# Side-chain preferences of a minibinder for a Fis family regulator

The starting design was an 88-residue minibinder modelled against a Fis family transcriptional regulator from Litorivivens sp. Its second strand ran along the edge of the target's β-sheet, and its first helix lay across the sheet's face.

Target sequence: MRKTDKKRDNAIRLALTDACEQALEQIPGFKWLTHYVDYQRFPQSLKVVCIFESQSALLAANTAAHDVLMRKLVTEALADIGIAMPNPGTNISLQAE

Starting binder sequence: QISLDLEVEASSPEDLMRQAPRRLVERLGLPRFLQASDVLEDEGRFALTVEAPGGIYRATGSSDAEEVDDNTLRYRFADVEVERLPDQ

Modelled complex:
């Protein structure tokens, strides 16, 4: 991993931790998120997976439009550090544990 | 500091992203975590960082995958060194 990739990775981790903390405050049933990145194919390779405590919690979040809020929190946190996800609808996945 | 091995069977990259942080947290005896990152590093090395109550934990080591059946890969994370990172 190149030195600039390590710095970018740290920035992404901190931004997504902030998004995670906001989601924990605002979205019932949300538990944690994780991201994956291949810096040889950045930013297209950046994926975020948001995990809800159960399938029923995920369904409830979709009904309450918390899926829209979740994607907004992630997208805005990344935008604040200068990262625009090319396809937020496909690169941000919501799943149940 | 802890040294360990992890093994995860996953059917997709998203499935691996869901399982690997949880498996690490279980091995460390932590009750839960808030956020994780998984970065493929040069030469087959990986970095998995977990934000948990009580600290940020970074696991680094070698990764390897083998097919165990049609749609399942077994990921083996070897020589994993786990360290607690300083707060930012």
């Amino acid at each position: 991993m190149r030195k600039t990739d390590k710095k970018r990775d740290n920035a992404i981790r901190l931004a997504l931790t902030d998004a995670c903390e906001q989601a924990l405050e605002q979205i019932p049933g949300f538990k944690w998120l994780t991201h994956y990145v291949d810096y040889q194919r950045f930013p297209q390779s950046l994926k975020v997976v948001c995990i809800f405590e159960s399938q029923s919690a995920l369904l409830a979040a979709n009904t309450a439009a918390h899926d829209v809020l979740m994607r907004k929190l992630v997208t805005e946190a990344l935008a604040d550090i200068g990262i625009a996800m090319p396809n937020p609808g496909t690169n941000i996945s919501l799943q149940a544990e | 500091q802890i040294s360990l091995d992890l093994e995860v069977e996953a059917s997709s990259p998203e499935d691996l992203m869901r399982q690997a942080p949880r498996r690490l947290v279980e091995r460390l005896g932590l009750p839960r975590f808030l956020q994780a990152s998984d970065v493929l590093e040069d030469e087959g090395r990986f970095a998995l960082t977990v934000e948990a109550p009580g600290g940020i934990y970074r696991a680094t080591g070698s990764s390897d995958a083998e097919e165990v059946d049609d749609n399942t890969l077994r990921y083996r994370f070897a020589d994993v060194e786990v360290e607690r990172l300083p707060d930012q």

Binder Ala36 and Asp38 made backbone hydrogen bonds to the target strand carrying Leu33 and His35. In the binder's helix, Met17 rested against target Thr34, His35, Tyr36 and Val49, while binder Phe33, in a loop, met target Trp32. All structures were computed, and each mutation's effect was judged from a model's assessment of the interface rather than measured.

## The paired strand and its neighbours

In round 1, Q35A+D38L ranked about level with the starting design and was not kept. Binder Gln35 had hydrogen-bonded to target His35 and touched Leu16 and Leu33, whereas alanine met only Cys20. Further along the second strand, Leu38 grazed target His35 and Tyr36 without the aspartate's backbone bond.

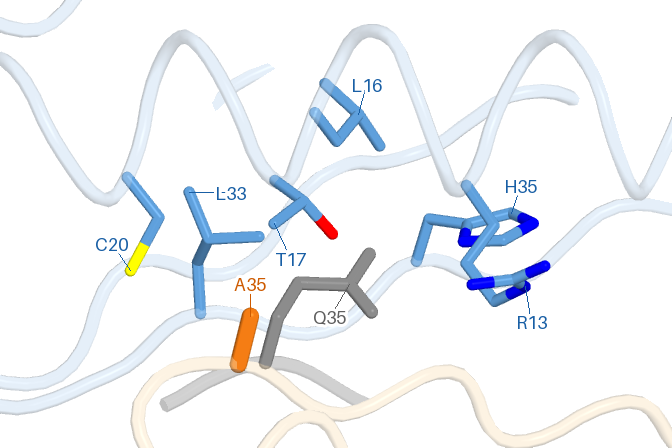
Q35A, with the old side chain in gray, the new one in orange, and target residues including Leu16, Cys20 and His35 in blue. Throughout, dashed lines are the polar contacts of just the one model drawn; a bond that most other predictions lack is treated as absent in the text.

Round 2 tested M17I+E51N, which also left the ranking essentially unchanged, so the starting design stayed. The mutations replaced the methionine lying on the target sheet and the third-strand glutamate that formed a salt bridge with target Arg13. The variant could not be placed reliably, leaving its contacts unknown.

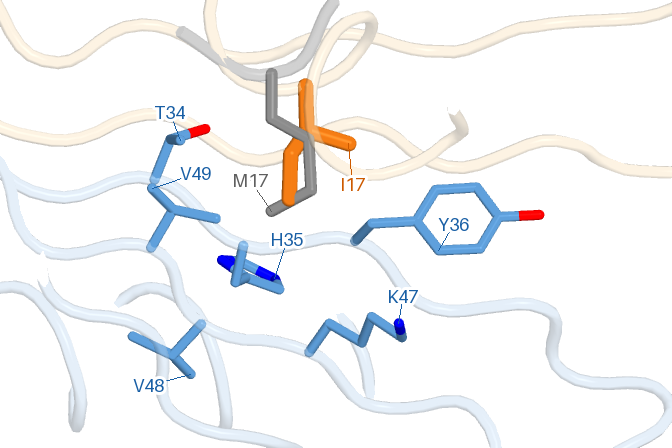
M17I beside target Thr34, His35, Tyr36 and Val49.

F33E, in round 3, scored below the starting design. It put a carboxylate where the loop's aromatic ring had leaned on target Trp32. A charge may suit that largely nonpolar surface poorly, although the modelled pose was too uncertain to show this.

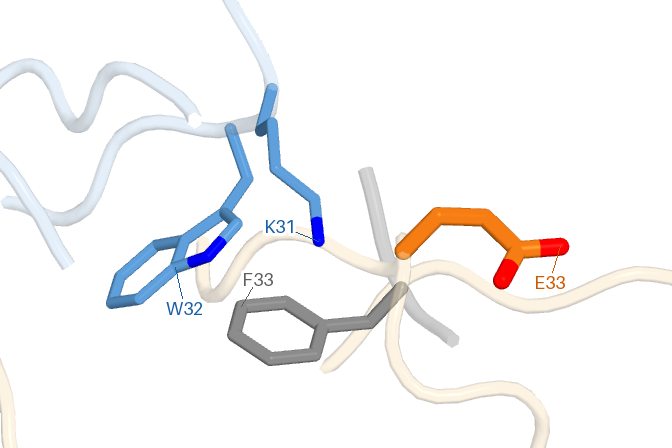
F33E laid onto the earlier design's pose, near target Lys31 and Trp32.

In round 4, D38L alone was predicted to bind more tightly and became the best design so far. Leucine again only brushed target His35 and Tyr36, with the backbone bond absent. Binder Arg22 gained contact with target Trp32, while binder Val39 left target Met1 and Tyr39. These shifts did not clearly explain the gain, but the result suggested that Q35A had offset it in round 1.

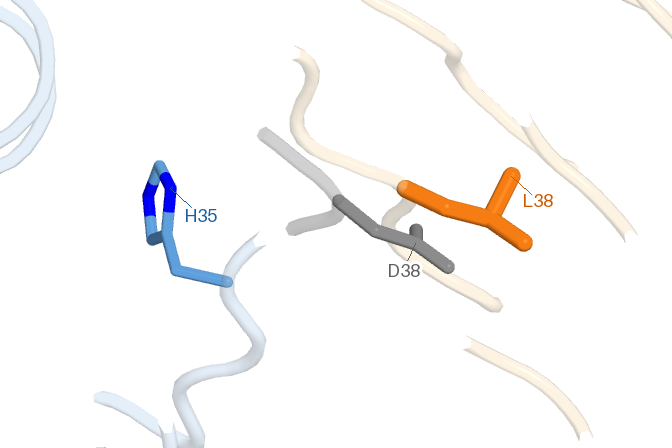
D38L next to target His35.

## The helix and loop over the sheet face

P13V greatly increased predicted affinity in round 5 and was carried forward. Binder Pro13, in the first helix, had made no consistent contact, whereas valine nestled against target Tyr36 and Lys47. Binder Leu38 also gained a backbone hydrogen bond to target Val37. The branched nonpolar side chain probably covered an open patch of the sheet and helped the strands pair further.

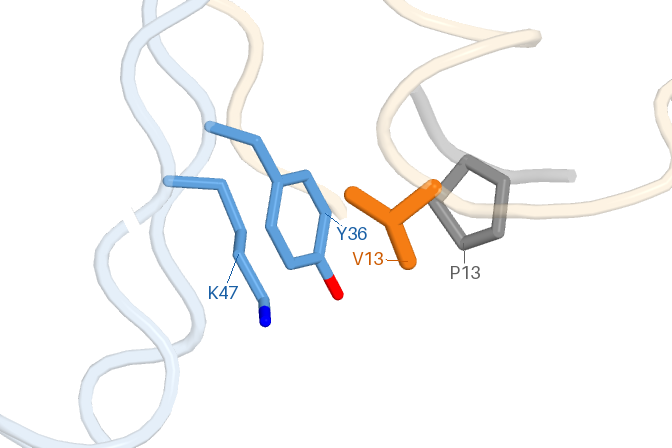
P13V with target Tyr36 and Lys47.

Round 6 introduced F33Q, which ranked far lower than the best design so far. Phenylalanine had by then touched both Trp32 and Thr34 of the target; glutamine reached only Trp32, and the bond from binder Leu38 to target Val37 disappeared. Together with F33E, this suggested that polar side chains were unwelcome beside the tryptophan.

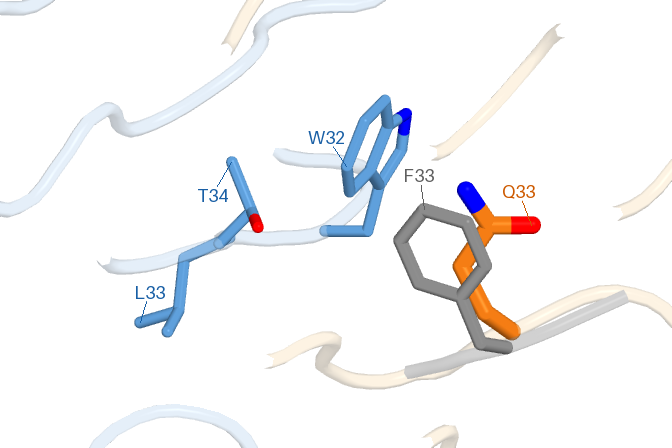
F33Q near target Trp32, Leu33 and Thr34.

## Where the strand meets the target helix

In round 7, D15L+L34Y was predicted to bind much more weakly. Binder Tyr34 preserved the leucine's backbone bond to target Leu33 and added contacts with Thr17, Cys20 and Leu24. However, binder Phe33 lost target Thr34, and binder Leu38 lost its bond to target Val37. In the binder's helix, Leu15 gave up the aspartate's faint contact with target Gln95. The two mutations' effects could not be separated.

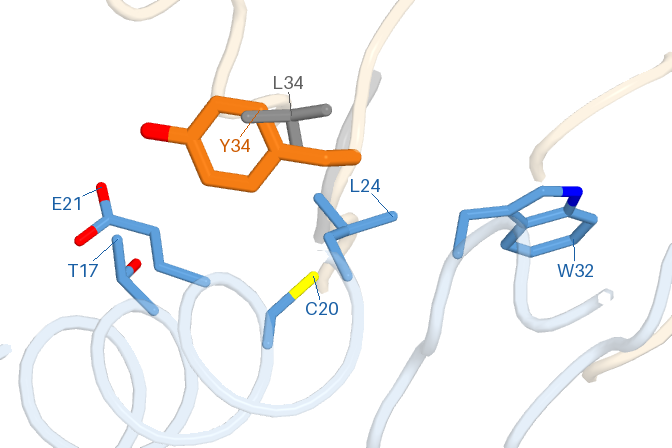
L34Y among target Thr17, Cys20, Leu24 and Trp32.

L34W, tested alone in round 8, scored below the best design so far. Tryptophan kept the backbone bond and reached target Cys20 and Leu24. Some contacts formed elsewhere, but hydrogen bonds from binder Met17 to target Thr34 and from binder Gln35 to target His35 were lost. As with tyrosine, binder Phe33 left target Thr34, suggesting that a bulky ring here disturbed the neighbouring fit.

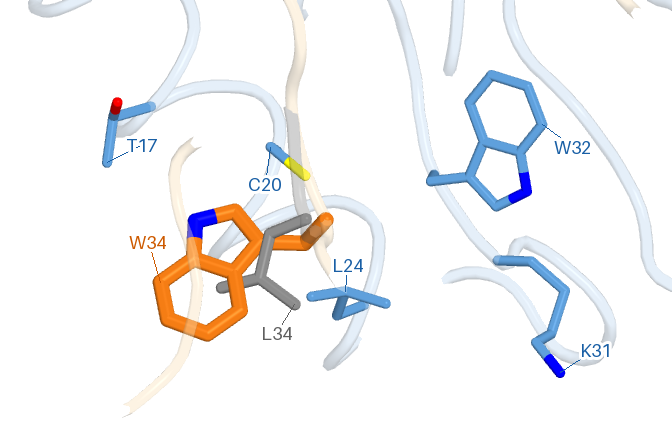
L34W beside target Thr17, Cys20, Leu24 and Trp32.

## Along the first helix

Round 9 combined E14K+D42Y, and predicted affinity decreased sharply. Binder Glu14 had formed a salt bridge with target Lys47. Lysine stayed against target Val49 and Ser93 and bonded to the backbone of Thr90, but forfeited that charge pairing. In a binder loop, Tyr42 only skimmed target Gln40, to which aspartate had hydrogen-bonded. Either loss could have contributed.

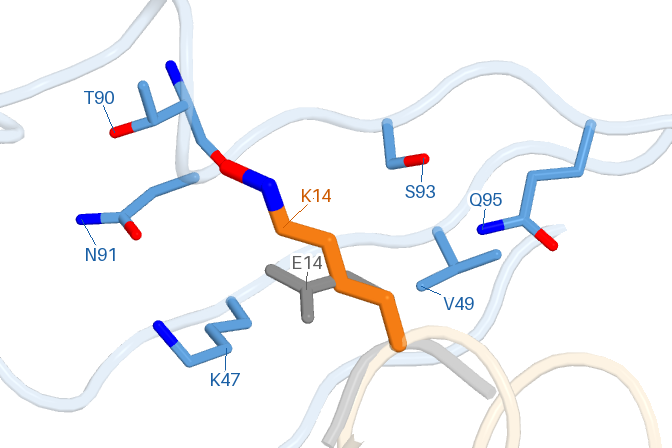
E14K with target Lys47, Val49, Thr90 and Ser93.

In round 10, P21Y ranked far lower. The compact proline in the binder's helix had sat against target Thr34, and no dependable pose emerged with tyrosine. The large ring may not have fitted between helix and sheet.

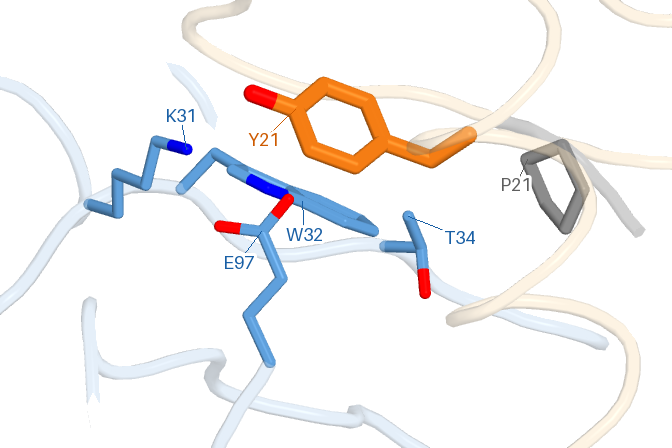
P21Y near target Lys31, Trp32, Thr34 and Glu97.

P21N+L38W, in round 11, likewise scored far below the best design so far. It put a polar residue at the contact with target Thr34 and enlarged binder Leu38, whose backbone by then paired with target His35 and Val37. With the pose uncertain and two positions changed, the cause remained open.

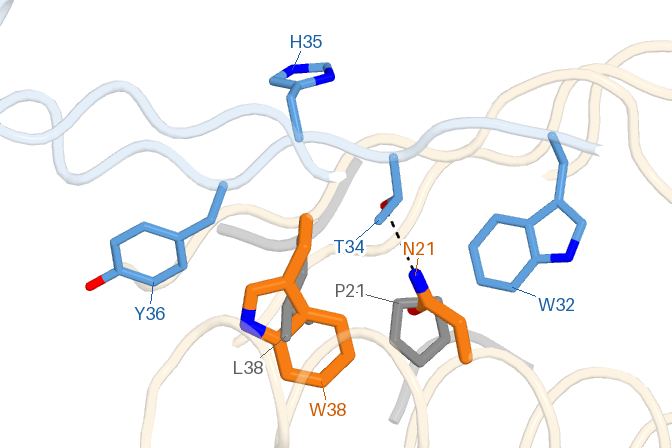
P21N+L38W with target Trp32, Thr34, His35 and Tyr36.

## The binder's sheet and adjoining loop

In round 12, L38R+R58V was predicted to diminish binding. Binder Arg38 retained the backbone pairing and lay against target Tyr36. On the fourth strand, valine removed Arg58's salt bridge to target Asp9, along with its proximity to the like-charged Arg13. Binder Pro21 and Phe33 both lost target Thr34. The missing salt bridge was a plausible cause, though this pair did not isolate it.

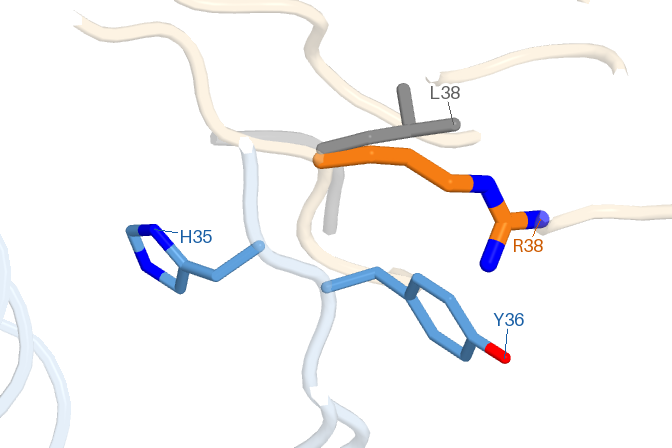
L38R beside target His35 and Tyr36.

F33P ranked higher in round 13 and joined D38L and P13V in the best design so far. Proline kept the contact with target Trp32 but not Thr34. Binder Pro21 now also met Trp32, while binder Arg18 left target Ile51. Glutamine had lost Thr34 too, so the difference probably lay in proline's nonpolar ring or its stiffening of the loop.

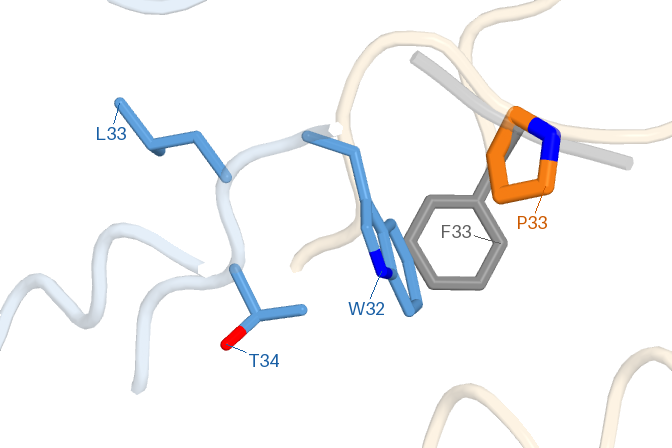
F33P with target Trp32, Leu33 and Thr34.

With A47D, in round 14, predicted affinity decreased. Alanine on the binder's third strand had no regular partner, and aspartate made only glancing contact with target Met1. Binder Arg22 gained a salt bridge to target Glu97, but binder Arg58 lost its own to target Asp9. The new carboxylate may have competed for Arg58.

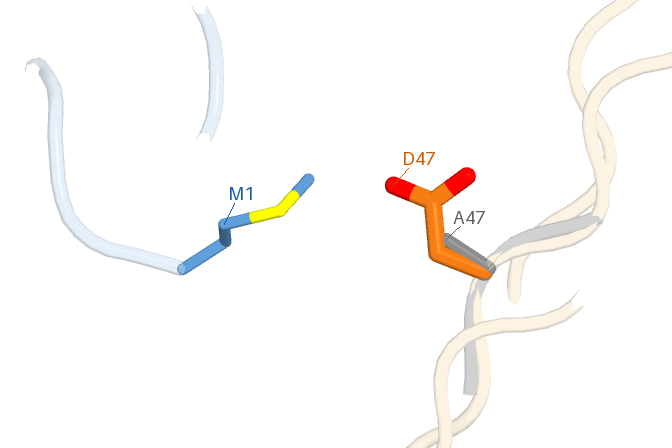
A47D near target Met1.

Round 15 tested R58L, which was predicted to bind more weakly. Leucine made no lasting contact with the target, and binder Leu40 lost contact with target Tyr36. Arginine's salt bridge to target Asp9 therefore appeared to outweigh any repulsion from target Arg13, consistent with rounds 12 and 14.

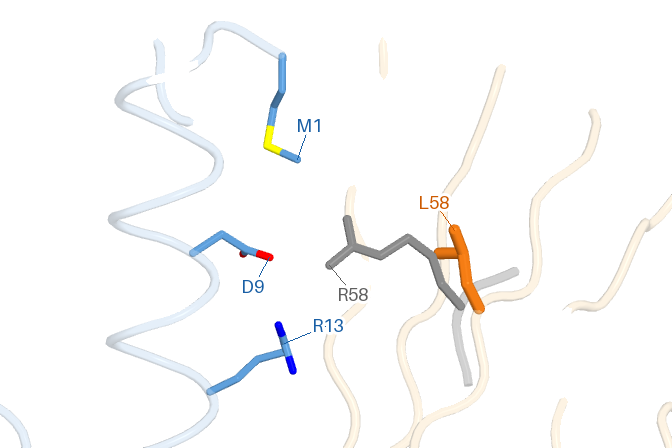
R58L with target Met1, Asp9 and Arg13.

## The middle of the helix–sheet contact

In round 16, M17A+R18I was predicted to boost binding and was kept. Binder Ala17 retained the backbone hydrogen bond to target Thr34 but shed methionine's broad side-chain contacts. Binder Arg18 had hydrogen-bonded to target Gln95, whereas isoleucine settled onto Trp32, Val49 and Ile51. A salt bridge also formed between binder Arg22 and target Glu97. Isoleucine plausibly suited this hydrophobic patch, perhaps helped by a smaller neighbour, but neither mutation was tested alone.

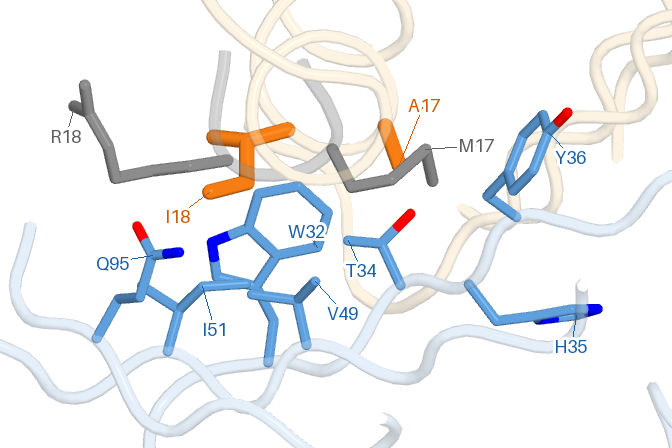
M17A+R18I among target Trp32, Thr34, Val49, Ile51 and Gln95.

## The whole interface

The best design overall carried P13V+M17A+R18I+F33P+D38L. It ranked far above the starting design, and its interface was predicted with confidence.

Final binder sequence: QISLDLEVEASSVEDLAIQAPRRLVERLGLPRPLQASLVLEDEGRFALTVEAPGGIYRATGSSDAEEVDDNTLRYRFADVEVERLPDQ

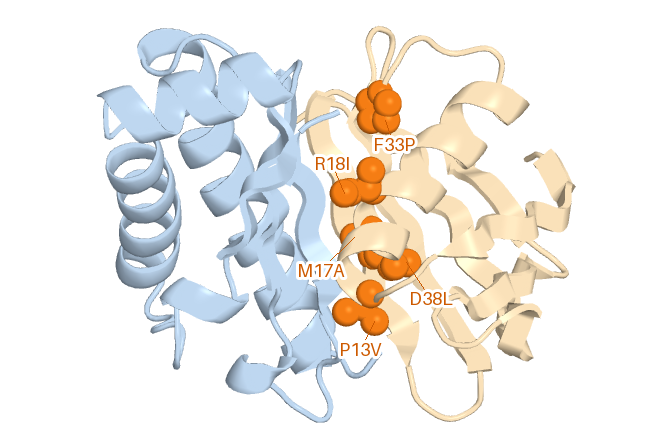
The final complex, with the target in pale blue, the binder in pale orange and the side chains that differ from the start as orange spheres.

The predictions favored a binder that extended the target's sheet through the backbones of positions 36, 38 and 40, paired with target Leu33, His35 and Val37. Along this strand, they preferred leucine over aspartate at 38, leucine over tryptophan at 34, and probably a hydrogen-bonding glutamine at 35. Over the sheet face, they favored modest nonpolar side chains: valine at 13 against target Tyr36, isoleucine at 18 (together with alanine at 17) against target Trp32, Val49 and Ile51, and prolines at 21 and 33 against Trp32.

Around that core, they favored complementary charges, with binder Arg58 facing target Asp9 and, less certainly, binder Glu14 near target Lys47. The changes to avoid, by these predictions, were polar or charged residues at 33, large aromatic rings at 21 or 34, an acid at 47, and a nonpolar replacement for Arg58.